Student: I have a 79-residue minibinder against a DUF4255 domain-containing protein from an unclassified Sphingomonas.

Target: MSTAIATATTALRDMLRSRIAQIAPDLADLLVTTRSPNQARSAYGAPQLNLFLFDVSADRTFRTSDRPEAPEGAMPILGVTLHYLLTAYGPDDDDGELICHRVLGAAMSVMHGSPFVDNAQVGALRINRLEMTALEMATLWSSLQMPYQLSAAYAVGVVTIENP

Starting design: SDEEEERDLRADVRQLRRLVAELERHLEQAKARVAANGGGDPQAVQDFESIKRFLGRAVDELARRIRELEEVQERRRRQ

How does it sit?

Tutor: Two binder helices lie against a mostly helical face. Leu16, Leu19, Leu23, Ile51 and Phe54 cover a hydrophobic patch including the target's Ala134, Leu135, Met137, Tyr148 and Leu150, while His26 hydrogen-bonds to its Glu97 and His101. Here, residues numbered above 79 are always the target's. All structures and binding effects we discuss are predictions, not experimental findings.

Student: Does Asp12Glu with Arg57His damage the interface?

Tutor: Yes, binding likely suffers, and no reliable pose emerges. Asp12 rests on the target's Leu135, and Arg57 grazes Glu131 and Met132. Histidine may suit that acidic neighbor less well, but either substitution could be responsible.

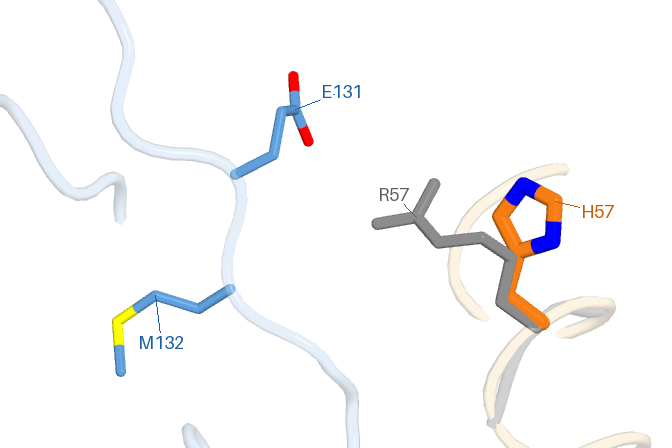
Arg57His, overlaid on the earlier pose near Glu131 and Met132, with the old side chain gray, the new one orange and target residues blue. The close-ups each come from a single predicted structure, whose polar contacts are dashed; the description keeps to bonds found in a majority of the models.

Student: How does Leu19Ile compare with the parent sequence, our best so far?

Tutor: It falls short in predicted affinity. Leu19, on the first helix, fits against the target's Ala134, Ala138 and Tyr148, whereas the isoleucine design cannot be placed with confidence. Both are hydrophobic, so shape may matter.

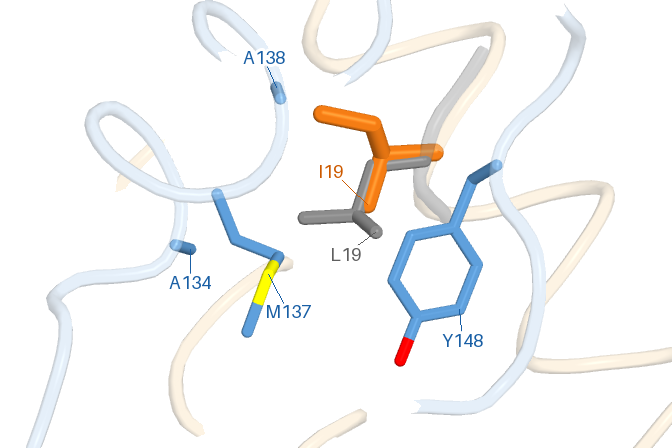
Leu19Ile, overlaid on the earlier pose near Ala134, Met137, Ala138 and Tyr148.

Student: Can I order Gln29Lys with Leu55Lys without losing binding?

Tutor: Yes, predicted binding improves, and this becomes the parent sequence. Gln29 leans on the target's Glu97, which Lys29 only brushes, and position 55 has no lasting contact either way. Elsewhere, Glu22 meets Pro147 and His26 hydrogen-bonds to Tyr148's backbone. Positive charge near Glu97 may help, but neither lysine can be credited alone.

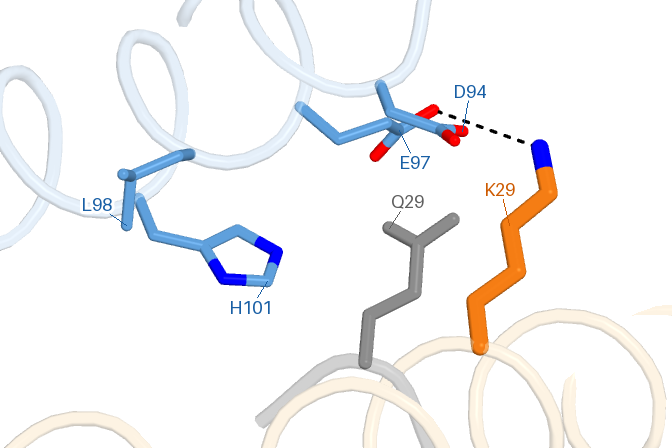
Gln29Lys beside Asp94, Glu97, Leu98 and His101.

Student: Does Phe54Leu improve binding, or is it a liability?

Tutor: It's a major predicted liability. From the second helix, Phe54 spans the target's Ala134, Met137 and Tyr148. Leucine yields no dependable pose, perhaps because it cannot fill the ring's space.

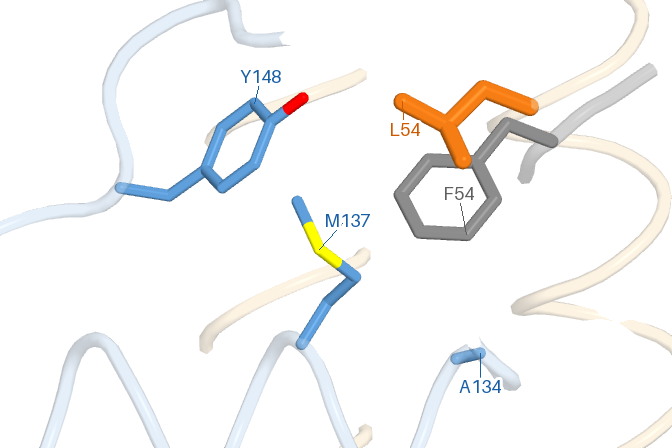
Phe54Leu beside Ala134, Met137 and Tyr148.

Student: Your verdict on Asp47Ile: tighter, looser or the same?

Tutor: Much tighter in the model, so it joins the parent sequence. Asp47, on the second helix, hydrogen-bonds to the target's His101, while isoleucine packs against it. Arg57 gains a salt bridge to Glu131, although His26 and Arg33 each lose a hydrogen bond. This spot probably prefers a nonpolar group to a charge that is costly to strip of water.

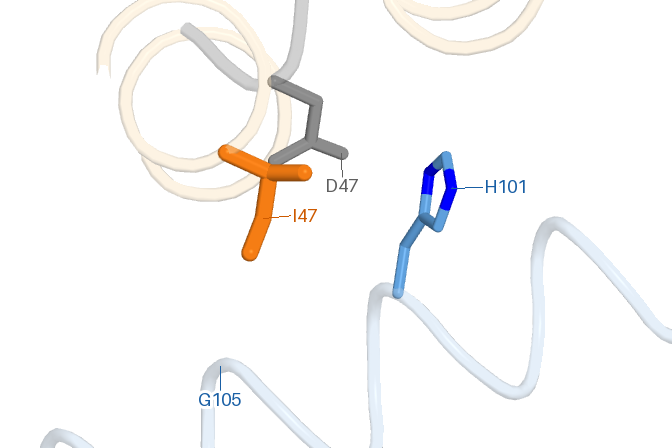
Asp47Ile beside His101 and Gly105.

Student: With Gln43Asn, is binding tightened or loosened?

Tutor: Tightened, by the look of the prediction, and the parent sequence takes it up. Gln43 skims the target's Arg102, Gly105 and Ala106. The shorter asparagine settles against Arg102 and Gly105 and hydrogen-bonds to Arg102's backbone. His26 also bonds to His101, and together these apparently outweigh some lost packing on Ala138 and Tyr148.

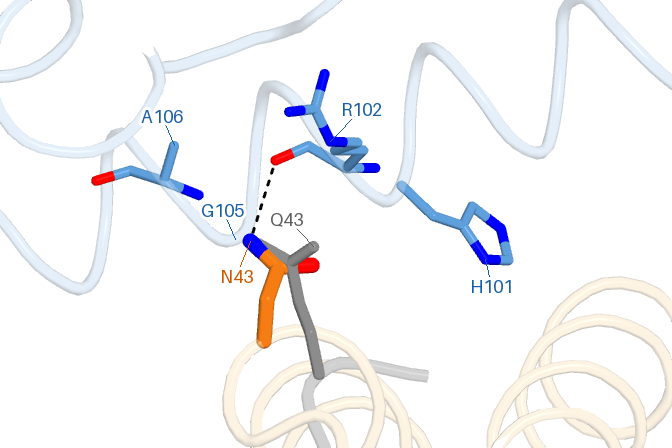
Gln43Asn beside His101, Arg102, Gly105 and Ala106.

Student: Does Arg57Met with Ala58Pro harm the interface?

Tutor: Yes, binding likely suffers badly, leaving no credible pose. Methionine cannot reproduce Arg57's salt bridge to the target's Glu131 or its hydrogen bond to Met132's backbone. Ala58 hardly meets Ala134, but proline there could distort the second helix. Their effects cannot be separated.

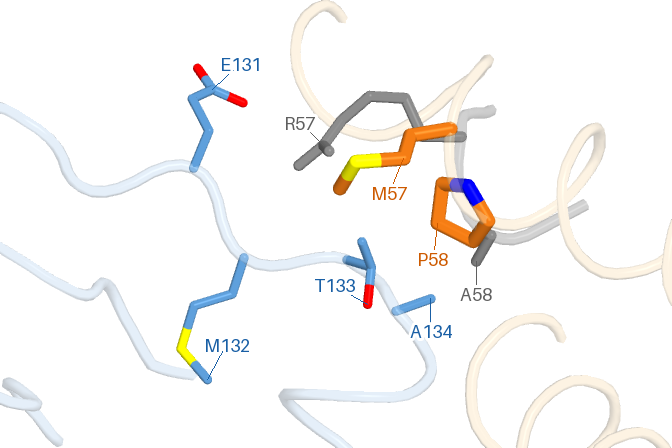
Arg57Met and Ala58Pro, overlaid on the earlier pose near Glu131, Met132, Thr133 and Ala134.

Student: How does His26Phe measure up to the parent sequence?

Tutor: It falls far short in predicted affinity. His26 touches the target's Glu97 and Leu150 and hydrogen-bonds to His101. Phenylalanine lies against Tyr148 and Leu150 but cannot make that bond, and Arg25's salt bridge to Glu97 disappears. The ring here seems to need polar atoms.

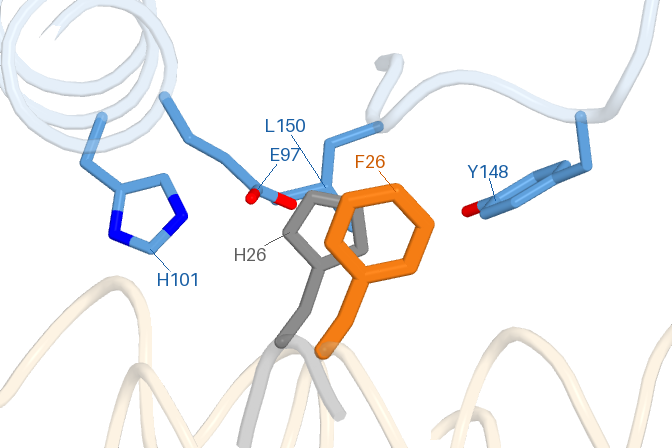
His26Phe beside Glu97, His101, Tyr148 and Leu150.

Student: Can I order Glu61Met without worrying about binding?

Tutor: No, binding likely drops sharply. Glu61, on the second helix, contacts the target's Thr133 and Ala134 and hydrogen-bonds to the backbone of Ala134 and Leu135. Methionine gives no trustworthy pose. Backbone NH groups near the start of a helix often favor an acidic partner, which may explain it.

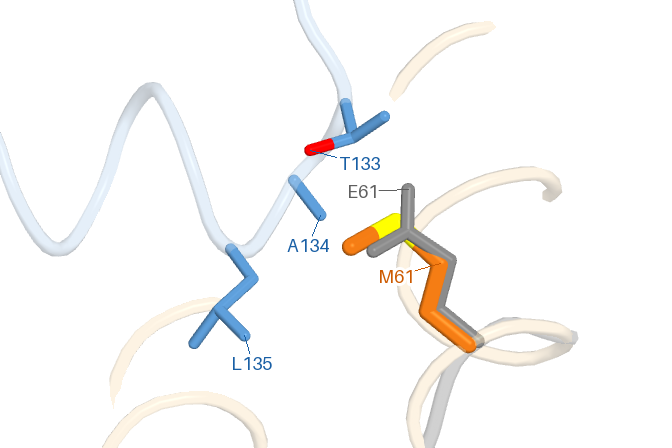
Glu61Met, overlaid on the earlier pose near Thr133, Ala134 and Leu135.

Student: Is Gln15Ala an improvement or a liability?

Tutor: A large liability, as modelled. Gln15, on the first helix, rests on the target's Leu135, whereas alanine touches Ala138. Farther along, Arg25, His26 and Lys29 lose polar links to Glu97, His101 and Asp94 respectively. The longer side chain may help position the whole helix.

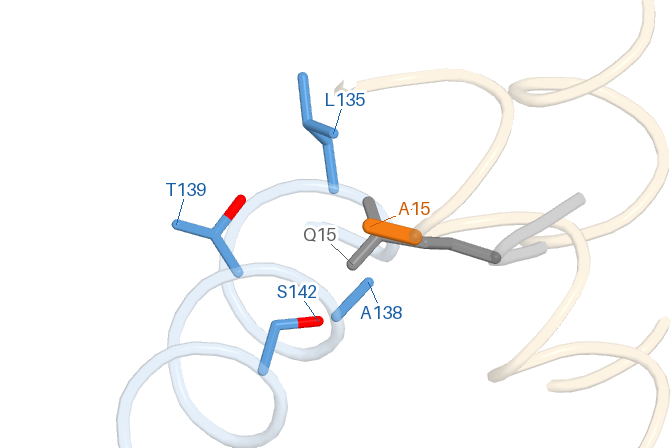
Gln15Ala beside Leu135, Ala138, Thr139 and Ser142.

Student: And Ile47Leu: tighter, looser or the same?

Tutor: About the same in the model, so Ile47 stays. Leucine keeps the target's His101 and Leu104 but misses Gly105. Asn43 trades its bond to Arg102 for one to Ser109, and Ser50 bonds to Arg129. Either large aliphatic side chain seems to serve.

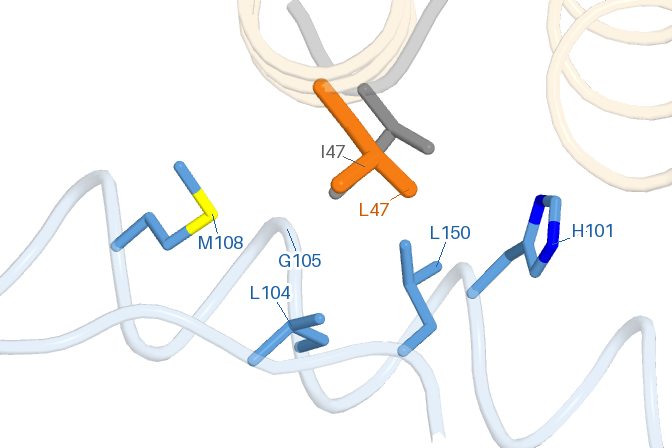
Ile47Leu beside His101, Leu104, Gly105, Met108 and Leu150.

Student: Does Glu61Leu tighten or loosen binding?

Tutor: It loosens predicted binding greatly. The binder adopts a different pose, with leucine just grazing the target's Leu135 and glutamate's backbone hydrogen bonds gone. As with methionine, a nonpolar group seems a poor replacement for the acid.

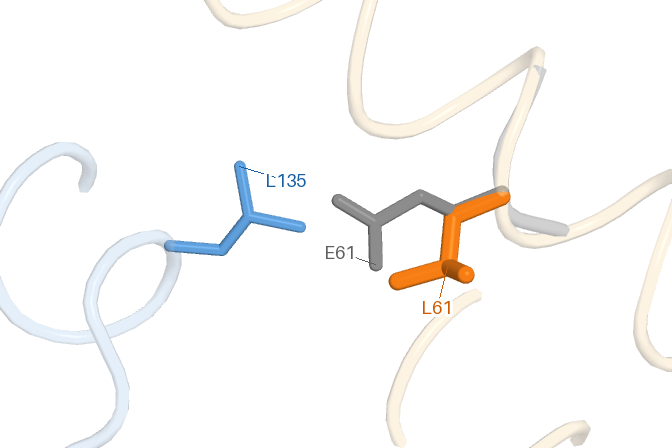
Glu61Leu near Leu135, with the old binder overlaid on the new pose.

Student: Does Arg33Phe damage the interface?

Tutor: Yes, binding likely suffers. Arg33, on the first helix, lies against the target's Arg102 despite their like charges. Phenylalanine removes that repulsion and meets Leu98, but His26 loses His101 and Leu150, and Asn43 loses its bond to Arg102. Those losses may outweigh the relief.

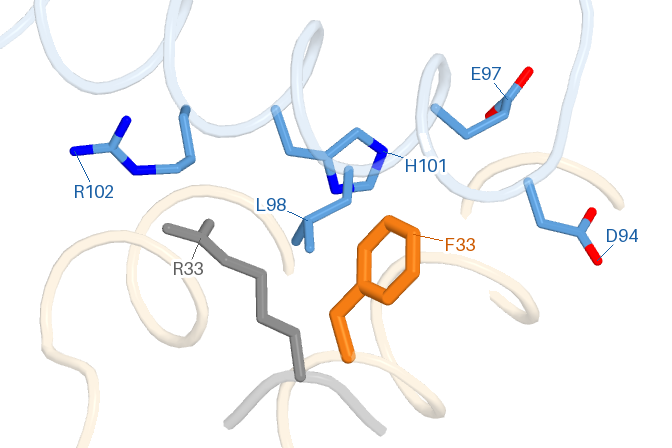
Arg33Phe beside Asp94, Glu97, Leu98, His101 and Arg102.

Student: How does Leu19Ala with Ile47Val compare with the parent sequence?

Tutor: Its predicted affinity is far lower. Ala19 keeps the target's Tyr148 but loses Ala134, while Val47 keeps His101 but loses Leu104 and Gly105. Glu61 also stops packing against Thr133 and Ala134. Shrinking both side chains probably leaves gaps, though each one's share is unknown.

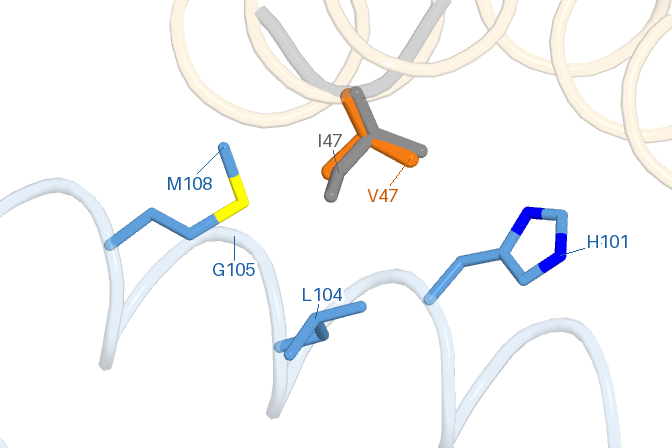
Ile47Val beside His101, Leu104, Gly105 and Met108.

Student: Could I order Gln15Thr and keep binding?

Tutor: No, expect a steep drop. Threonine still touches the target's Leu135, so the local contact doesn't explain it. As with alanine, the Arg25 link to Glu97 and the His26 link to His101 vanish, again suggesting that a shorter residue seats the helix differently.

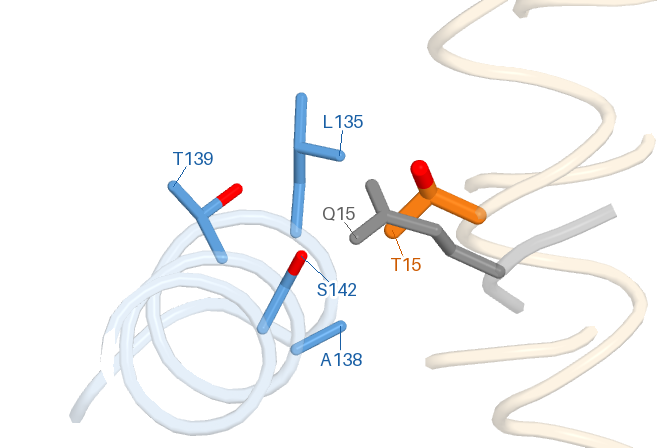
Gln15Thr beside Leu135, Ala138, Thr139 and Ser142.

Student: Does Leu19Val with Glu61Asp help, or is it a liability?

Tutor: Neither; it's predicted to be about neutral, and the parent sequence stands. Val19 retains the target's Tyr148 but not Ala134. Asp61 only brushes Leu135, without the backbone bonds, so charge may matter more than those particular bonds. New packing by Gln15 on Ala138 and Glu22 on Tyr148 may compensate. The contacts don't explain why valine is tolerated in this pair when isoleucine fares poorly.

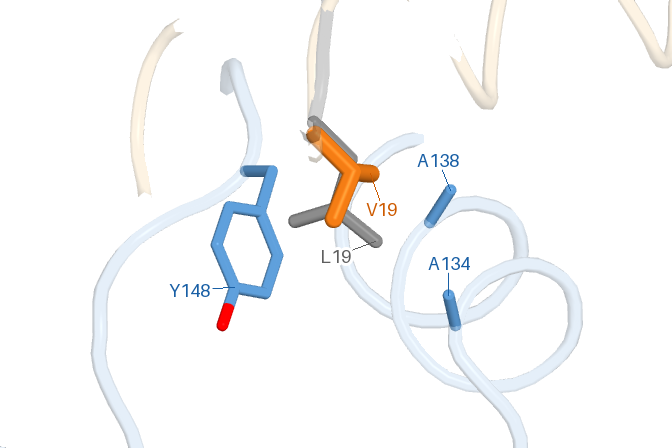
Leu19Val beside Ala134, Ala138 and Tyr148.

Student: What's the verdict on Glu22Pro?

Tutor: Much the same predicted binding, so Glu22 remains. Glutamate scarcely reaches the target's Tyr148, while proline sits against it. That contact might offset proline's usual strain within a helix.

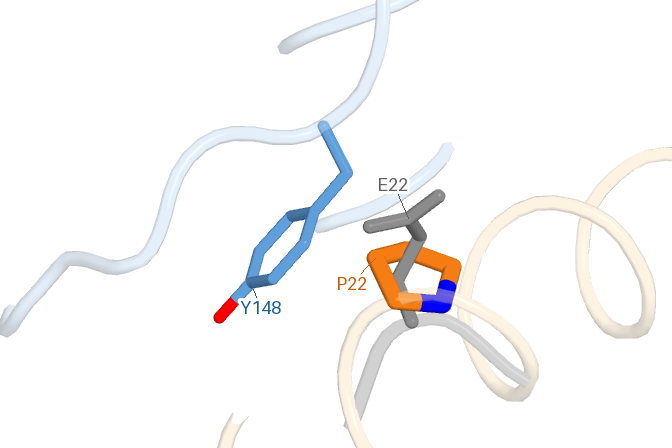
Glu22Pro beside Tyr148.

Student: With Leu19Glu, is binding tightened or loosened?

Tutor: Greatly loosened, going by the prediction, with no convincing pose. Leu19 nestles against the target's Ala134 and Tyr148, where glutamate would probably bury a charge without a partner.

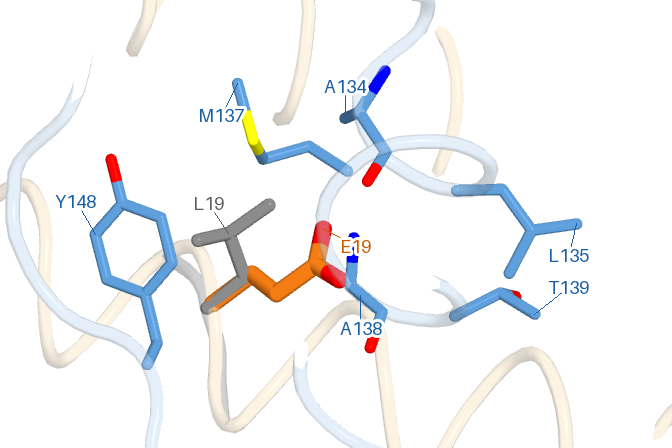
Leu19Glu, overlaid on the earlier pose near Ala134, Leu135, Met137, Ala138, Thr139 and Tyr148.

Student: Which design is best overall?

Tutor: The one carrying Gln29Lys, Gln43Asn, Asp47Ile and Leu55Lys. It is predicted to bind far better than the start, with a confidently modelled interface.

Final design: SDEEEERDLRADVRQLRRLVAELERHLEKAKARVAANGGGDPNAVQIFESIKRFKGRAVDELARRIRELEEVQERRRRQ

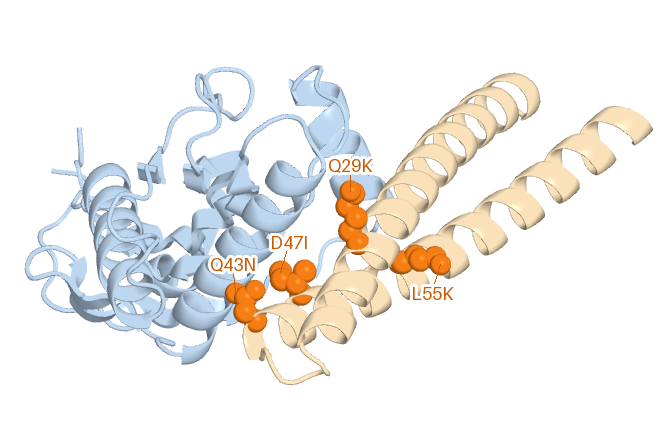
The final complex, with the target pale blue, the binder pale orange and side chains that differ from the start as orange spheres.

Student: So what does this target want from a binder?

Tutor: The predictions favor a hydrophobic center: Phe54 against the target's Ala134 and Met137, Leu19 against Ala134 and Tyr148, and isoleucine or leucine at 47 against His101 and Leu104. Around it they favor Gln15 by Leu135, His26 bonding to His101, Asn43 reaching Arg102's backbone, and an acid at 61. Arg25 and Lys29 pair with the target's Glu97, Lys29 also with Asp94, and Arg53 and Arg57 with Glu131, though no design isolates their contributions.

They disfavor acids at 19 or 47, isoleucine at 19, leucine at 54, short side chains at 15, phenylalanine at 26 or 33, and hydrophobic residues at 61.